# Fitting a minibinder to endonuclease III

A methionine sits about two turns into the first helix of our target, amid a stripe of greasy side chains that gives way to lysines and arginines. The target is a bacterial endonuclease III, a DNA repair enzyme, and the binder is a 65-residue, three-helix miniprotein.

Target: MNEAINVMKAMNEKIRFKKIIRLLEKKYPSAGTTLFENKDPFRFLICVILSAQCTDAKVNSCAKQLFKEYPSDRALSHAPILRLKSILKPLGLANAKSEYVRTVAGIESEKGIEWTMQGLQRLPGVGRKTANVVLSEMFGISEGIAVDTHCARISKRLGLTFSENPIEIERDLTSLASKNKWGKITHLFIAHGRNICKARKPKCNICLLADICPSCAKI

Starting binder: QKEEEKIINEAIKAIEKYLDDDIDEEEFEEAMRKVKERIYANKDYPVVQEVYEMLEELIEILDSQ

Modelled complex:
């Protein structure tokens, strides 16, 4: 009896978080995945690299021209750097992005990319967040949850963590969420944090999570 | 007792299926409401009352918009 009840107590928080994720997915259906090249992991990786500090709409536009002109990894690996800079100029950081894209294409062409967190993070322009997005979207694999300032604030306000340490916050979130949802959580919390649950004066009066949020002003 | 523990274990199995996406939210909520009704007759025991209150919280979470 008591052992079964303790199991149910632990599961209640998982159910609440599952509901939180579903409500946020309903409100923010475009969070985290608007890049068009979802069928080809190489092209998707290029688009995610290009998306740094840039809108997906701009990336998609430039990517169409990029892949029309350089349709294969081999072709892209040999692209003149000045031509890449010209194509990528609208995205910002064109110098760095041009070098990253050509180098990554060379690696794919010569030996193939190792599609793991470790293999992807060895690539120029690819950090933990980028690698997680690629593995989650292309292979259904997430090794963790990226914790930025929106994630930290919202996780604490929702009672999903009591820690200020991003590593501990990630552990708390991964212990509560099904692994197939890890890839979306950061994007959903960023969208919610930008629109409703702001650092100052959160809009709790119109928050869709108000009924299940322990921090809501009406509680 | 032995029957209440069996009912609670059935609830745990339904929760596991829901967390694994094996059943949908509507099926899960229906299962939780049935467990709540079956256990209600024994809510006077502190352990059973705690389970009953947890089931009420779960149903409120599922009904939230």
């Amino acid at each position: 009896m008591n052992e079964a009840i303790n199991v149910m107590k632990a599961m209640n928080e998982k159910i609440r978080f599952k509901k939180i994720i579903r409500l946020l997915e309903k409100k923010y259906p475009s969070a985290g995945t608007t890049l068009f090249e979802n069928k080809d992991p190489f092209r998707f990786l290029i688009c995610v690299i290009l998306s740094a500090q840039c809108t997906d709409a701009k990336v998609n536009s430039c990517a169409k021209q990029l892949f029309k002109e350089y349709p294969s990894d081999r072709a892209l690996s040999h692209a003149p750097i000045l031509r890449l800079k010209s194509i990528l100029k609208p995205l910002g950081l064109a110098n760095a992005k041009s070098e990253y894209v050509r180098t990554v294409a060379g690696i794919e062409s010569e030996k193939g990319i190792e599609w793991t967190m470790q293999g992807l993070q060895r690539l120029p322009g690819v950090g933990r967040k980028t690698a997680n997005v690629v593995l989650s979207e292309m292979f259904g694999i997430s090794e963790g949850i990226a914790v930025d300032t929106h994630c930290a604030r919202i996780s604490k306000r929702l009672g999903l963590t009591f820690s200020e340490n991003p590593i501990e916050i990630e552990r708390d979130l991964t212990s509560l969420a099904s692994k197939n949802k890890w890839g979306k959580i950061t994007h959903l919390f960023i969208a919610h944090g930008r629109n409703i649950c702001k650092a100052r004066k959160p809009k709790c009066n119109i928050c869709l999570l108000a009924d299940i949020c322990p921090s809501c002003a009406k509680i | 007792q032995k029957e209440e523990e069996k009912i609670i274990n059935e609830a745990i199995k339904a929760i596991e299926k829901y967390l694994d996406d094996d059943i949908d939210e509507e099926e899960f909520e229906e299962a939780m409401r049935k467990v709540k009704e079956r256990i209600y007759a024994n809510k006077d025991y502190p352990v059973v009352q705690e389970v009953y209150e947890m089931l009420e919280e779960l149903i409120e979470i599922l009904d939230s918009q």

All structures and binding changes here come from a model's predictions, not from measurements. Each trial mutates the baseline, the best design so far.

## 1. E25->Y and L62->V

Binder E25, in helix 2, forms salt bridges with target K19 and R22. Binder L62, ending helix 3, makes a backbone hydrogen bond with K19. The predicted verdict is a large setback. The model finds no convincing placement for the binder. Tyrosine's bulk or valine's poor fit in helices could be responsible.

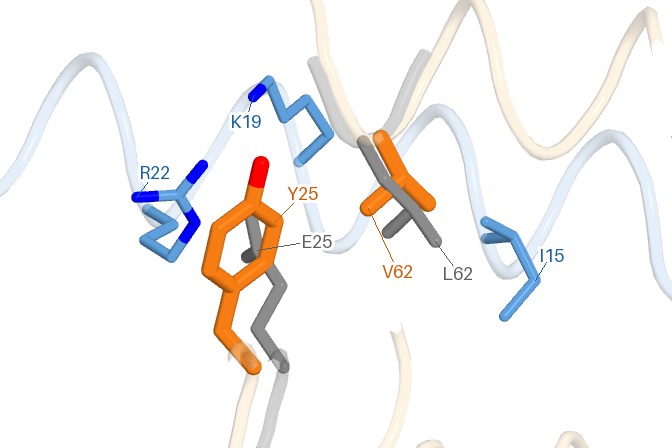
L62->V and E25->Y near target I15, K19 and R22, with old side chains gray, new ones orange and target residues blue. Each close-up shows one of several predicted models, with close polar atoms joined by dashes; the description keeps to bonds found in a majority of the models.

## 2. E60->H

Binder E60, late in helix 3, has no lasting contact with the target. With histidine here, the target is expected to be held more tightly. H60 hydrogen-bonds to the backbone of target D211, and removing a negative charge near that aspartate may also help. This becomes the baseline.

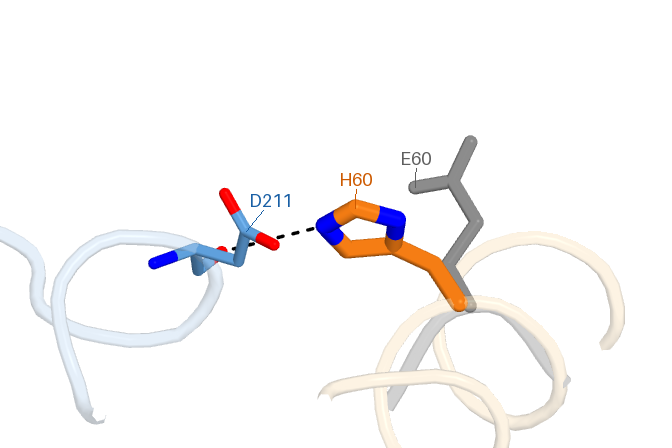
E60->H beside target D211.

## 3. L19->V and D21->W

Binder L19, in helix 1, rests against target K14 and I15, while D21, in the following loop, pairs with target K18. The mutant is predicted to stick far worse than the baseline. Its docking is too uncertain to read, but valine shortens a packing side chain and tryptophan cannot form a salt bridge.

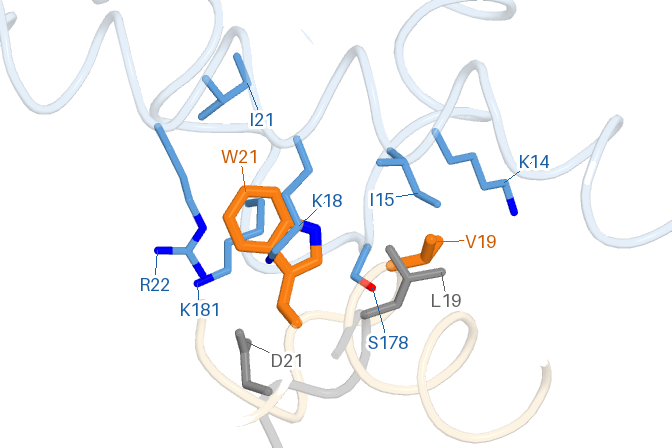
L19->V and D21->W around target K14, I15, K18 and R22.

## 4. L55->H and L58->E

These helix 3 leucines cover target M8 and I15, respectively. Modelled binding worsens sharply. No reliable complex emerges, plausibly because polar side chains are costly to bury against the greasy stripe.

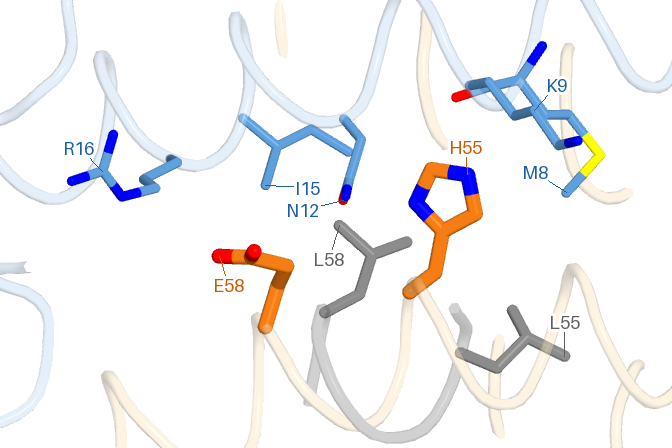
L55->H and L58->E facing target M8, N12 and I15.

## 5. E25->Q and M54->I

Binder E25 pairs with target K19 and R22, and M54, in helix 3, lies across target I5, M8 and K9. This variant seems, in the prediction, to bind much less strongly.

Q25 makes no stable contact. I54 keeps M8 and K9 and gains a backbone hydrogen bond with N12, but loses I5. Binder D21 picks up target R22, yet packing on target A4, I5 and I15 thins elsewhere. Perhaps the branched isoleucine shifts the fit, though the glutamine may share the blame.

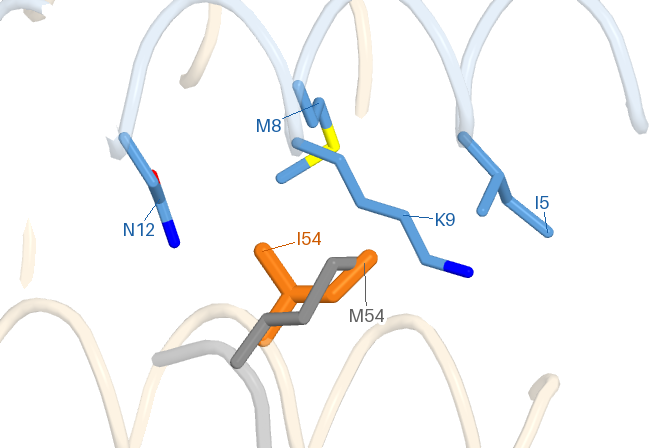
M54->I among target I5, M8, K9 and N12.

## 6. D21->T and L58->H

The binder's loop residue D21 pairs with target K18, and L58 touches target I15. The computed result is a major setback. The binder has no dependable position, so we can only suspect the missing charge, the polar ring at a greasy spot, or both.

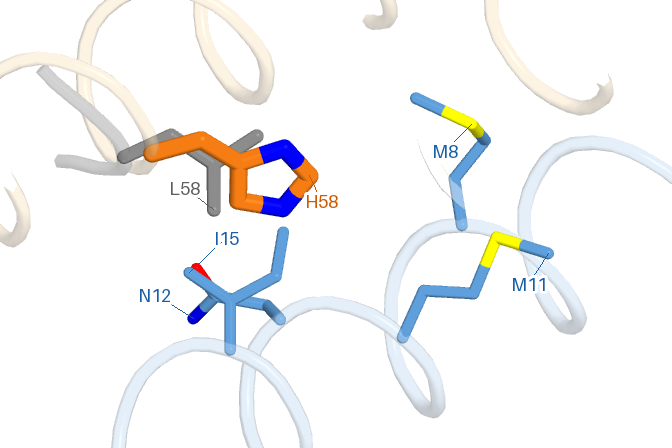
L58->H near target M8, M11, N12 and I15.

## 7. E16->Q and S64->V

Binder E16, in helix 1, leans on target M11. S64, in the binder's tail, makes a backbone hydrogen bond with target K19. Adopting both should, by prediction, tighten the hold on the target.

Q16 still touches M11, while V64 keeps the hydrogen bond and reaches target L23. That added hydrophobic contact is a plausible cause, although neither mutation is tested alone. Both join the baseline.

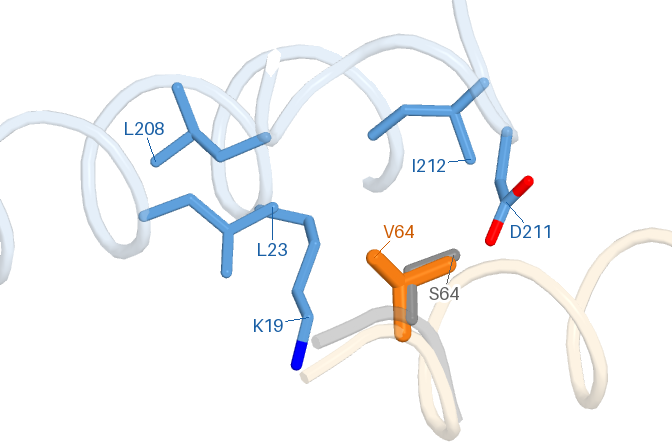
S64->V with target K19 and L23.

## 8. I8->M and D21->R

Binder I8, in helix 1, touches target M1, and D21 pairs with target K18. The binder bearing both mutations is predicted to stick far worse.

The new methionine spreads over target M1, A4 and I5, while binder V51 loses I5. R21 puts a positive charge beside K18, and that repulsion is the likelier culprit.

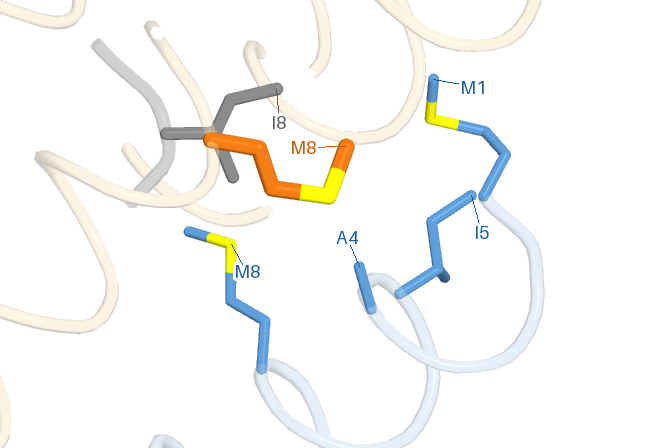
I8->M beside target M1, A4, I5 and M8.

## 9. I15->M and V51->Y

The binder's own I15, in helix 1, meets target M11 and I15. Binder V51, in helix 3, touches target I5. Predicted binding improves.

M15 keeps both partners and adds target M8. Y51 covers target M1, A4, I5 and M8, hydrogen-bonding to the backbone of M1 and I5. Binder E5 and E50 also settle against M1 and I5, respectively. Fuller coverage of the stripe may explain the gain, and both mutations enter the baseline.

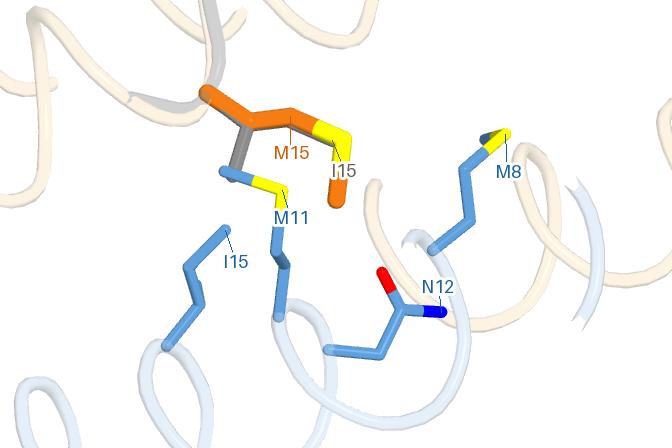
I15->M facing target M8, M11 and I15.

## 10. M54->L

Binder M54 spans target I5, M8 and K9, with a backbone hydrogen bond to N12. The leucine variant appears to bind about as strongly in the model. L54 loses only I5 from that set, and binder L19 slips off target M11. Leucine seems an adequate hydrophobic substitute, but the baseline keeps M54.

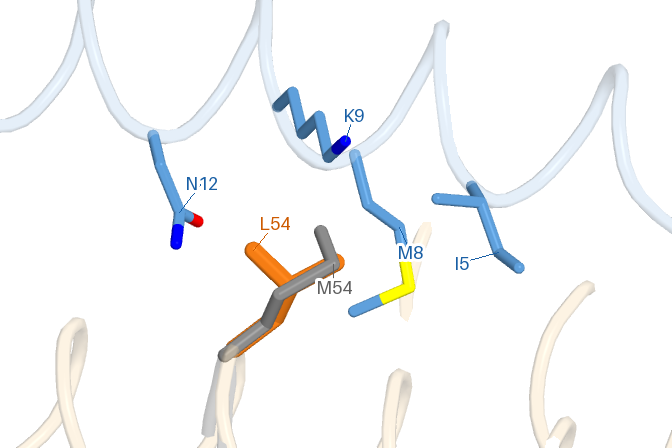
M54->L against target I5, M8, K9 and N12.

## 11. Y51->V and E57->R

Binder Y51 packs and hydrogen-bonds at the start of the target helix, while E57, also in helix 3, has no regular partner. In sum, the predicted change is neutral, and the baseline stays.

V51 touches only target I5 and M8, R57 finds no partner, and neighboring contacts with target I5 and N12 fade. Tolerating this reversal hints that M15 matters more to the gain in trial 9, though R57 complicates the comparison.

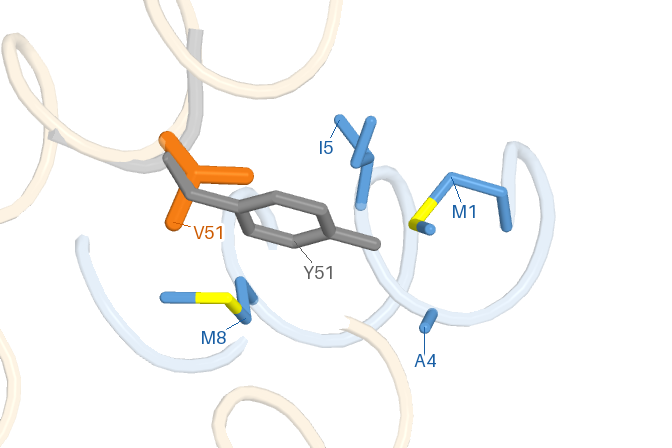
Y51->V near target M1, A4, I5 and M8.

## 12. E4->L and E57->R

Neither binder E4, early in helix 1, nor E57 engages the target consistently. With both replaced, the expected hold is about equally tight. The new side chains also go unpartnered, probably explaining the indifference, although binder I12 loses target A4. Neither mutation is kept.

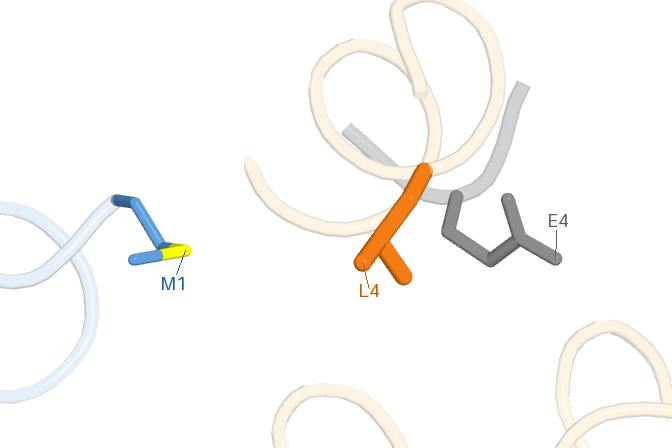
E4->L near target M1.

## 13. L19->Q and Y51->E

Binder L19 covers target M11, K14 and I15, and Y51 covers the stretch from target M1 to M8. This binder is computed to stick much worse than the baseline.

Q19 trades its packing for a backbone hydrogen bond with target K18, and binder Y18 gains one too. E51 retains only I5, and binder Q16 leaves target M11. The hydrogen bonds apparently cannot repay the lost hydrophobic cover.

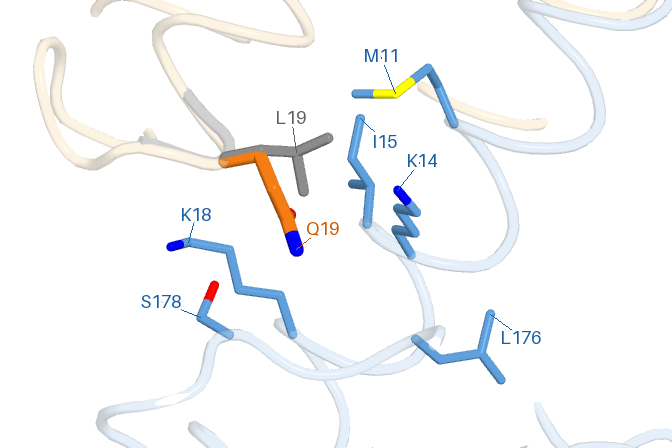
L19->Q near target M11, K14, I15 and K18.

## 14. E25->M and L58->I

Binder E25 bridges to target K19 and R22, while L58 contacts target N12 and I15. Predicted binding holds roughly steady, leaving the baseline in place.

M25 lies against R22, I58 keeps only N12, and binder M54 and E57 make new contacts with N12. The salt bridges thus look replaceable, at least in this pairing. Isoleucine may succeed in filling position 58 because, unlike glutamate or histidine, it remains hydrophobic.

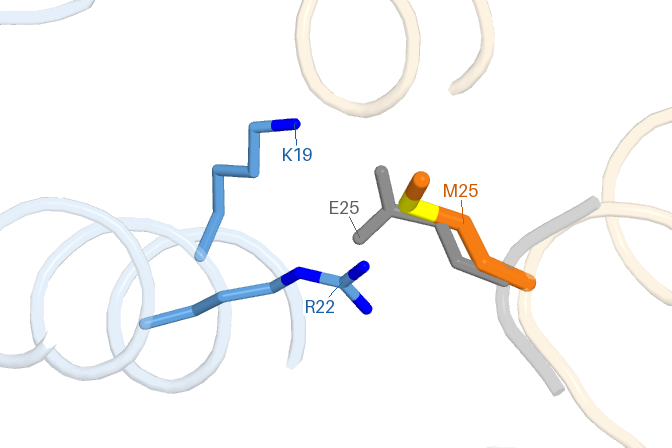
E25->M beside target K19 and R22.

## 15. Y51->F and M54->L

Binder Y51 and M54 share target I5 and M8, and each makes hydrogen bonds along that helix. The model suggests this variant binds about as strongly as the baseline.

F51, lacking the hydroxyl, touches only M8. L54 preserves the methionine's contacts, while binder I12 loses target M8. The tyrosine's hydrogen bonds again seem dispensable, and neither mutation is adopted.

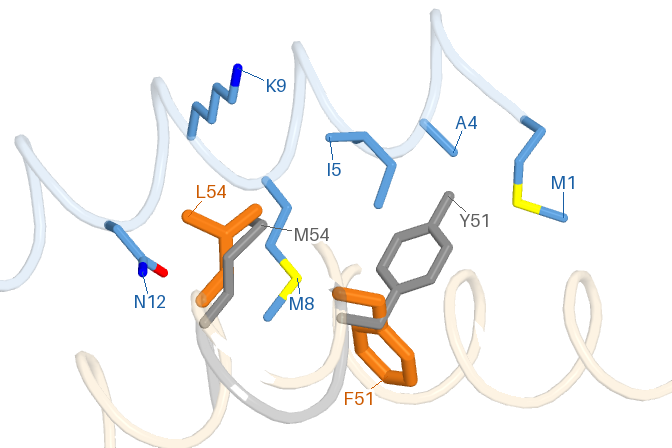
M54->L and Y51->F along target M1, A4, I5, M8, K9 and N12.

## The final design

The overall best comes from trial 9 and carries I15->M, E16->Q, V51->Y, E60->H and S64->V. It is predicted to bind far better than the start, with a confidently modelled interface.

Final binder: QKEEEKIINEAIKAMQKYLDDDIDEEEFEEAMRKVKERIYANKDYPVVQEYYEMLEELIHILDVQ

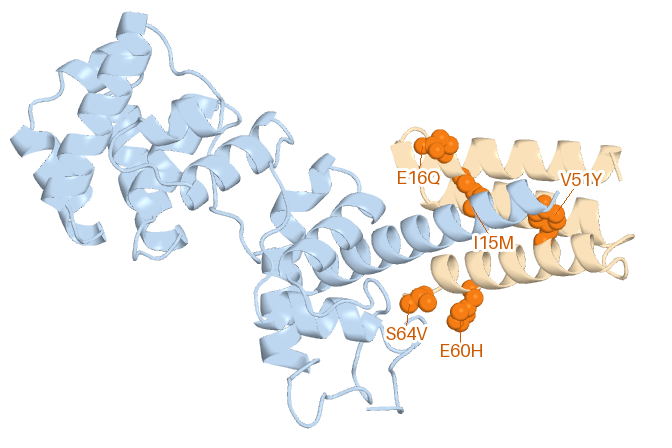
The whole final complex, with the target pale blue, the binder pale orange and side chains that differ from the start as orange spheres.

## What this target wants

The predictions favor hydrophobic cover over target I5, M8, M11 and I15, supplied by binder I12, M15, L19, Y51, M54 and L58. There is some latitude: position 51 accepts tyrosine, phenylalanine or valine, 54 accepts methionine or leucine, and 58 accepts leucine or isoleucine.

At the rim, they favor aspartate at binder position 21, facing target K18 and R22, while position 25 takes glutamate or methionine. Histidine at 60 reaches the backbone of target D211, and valine at 64, introduced alongside Q16, reaches target L23.

The predictions argue against glutamine at 19, glutamate at 51, histidine at 55, glutamate or histidine at 58, and replacing D21, especially with a positive charge. Each of those losses comes from a pair of mutations, so the overall pattern is firmer than the blame on any single residue.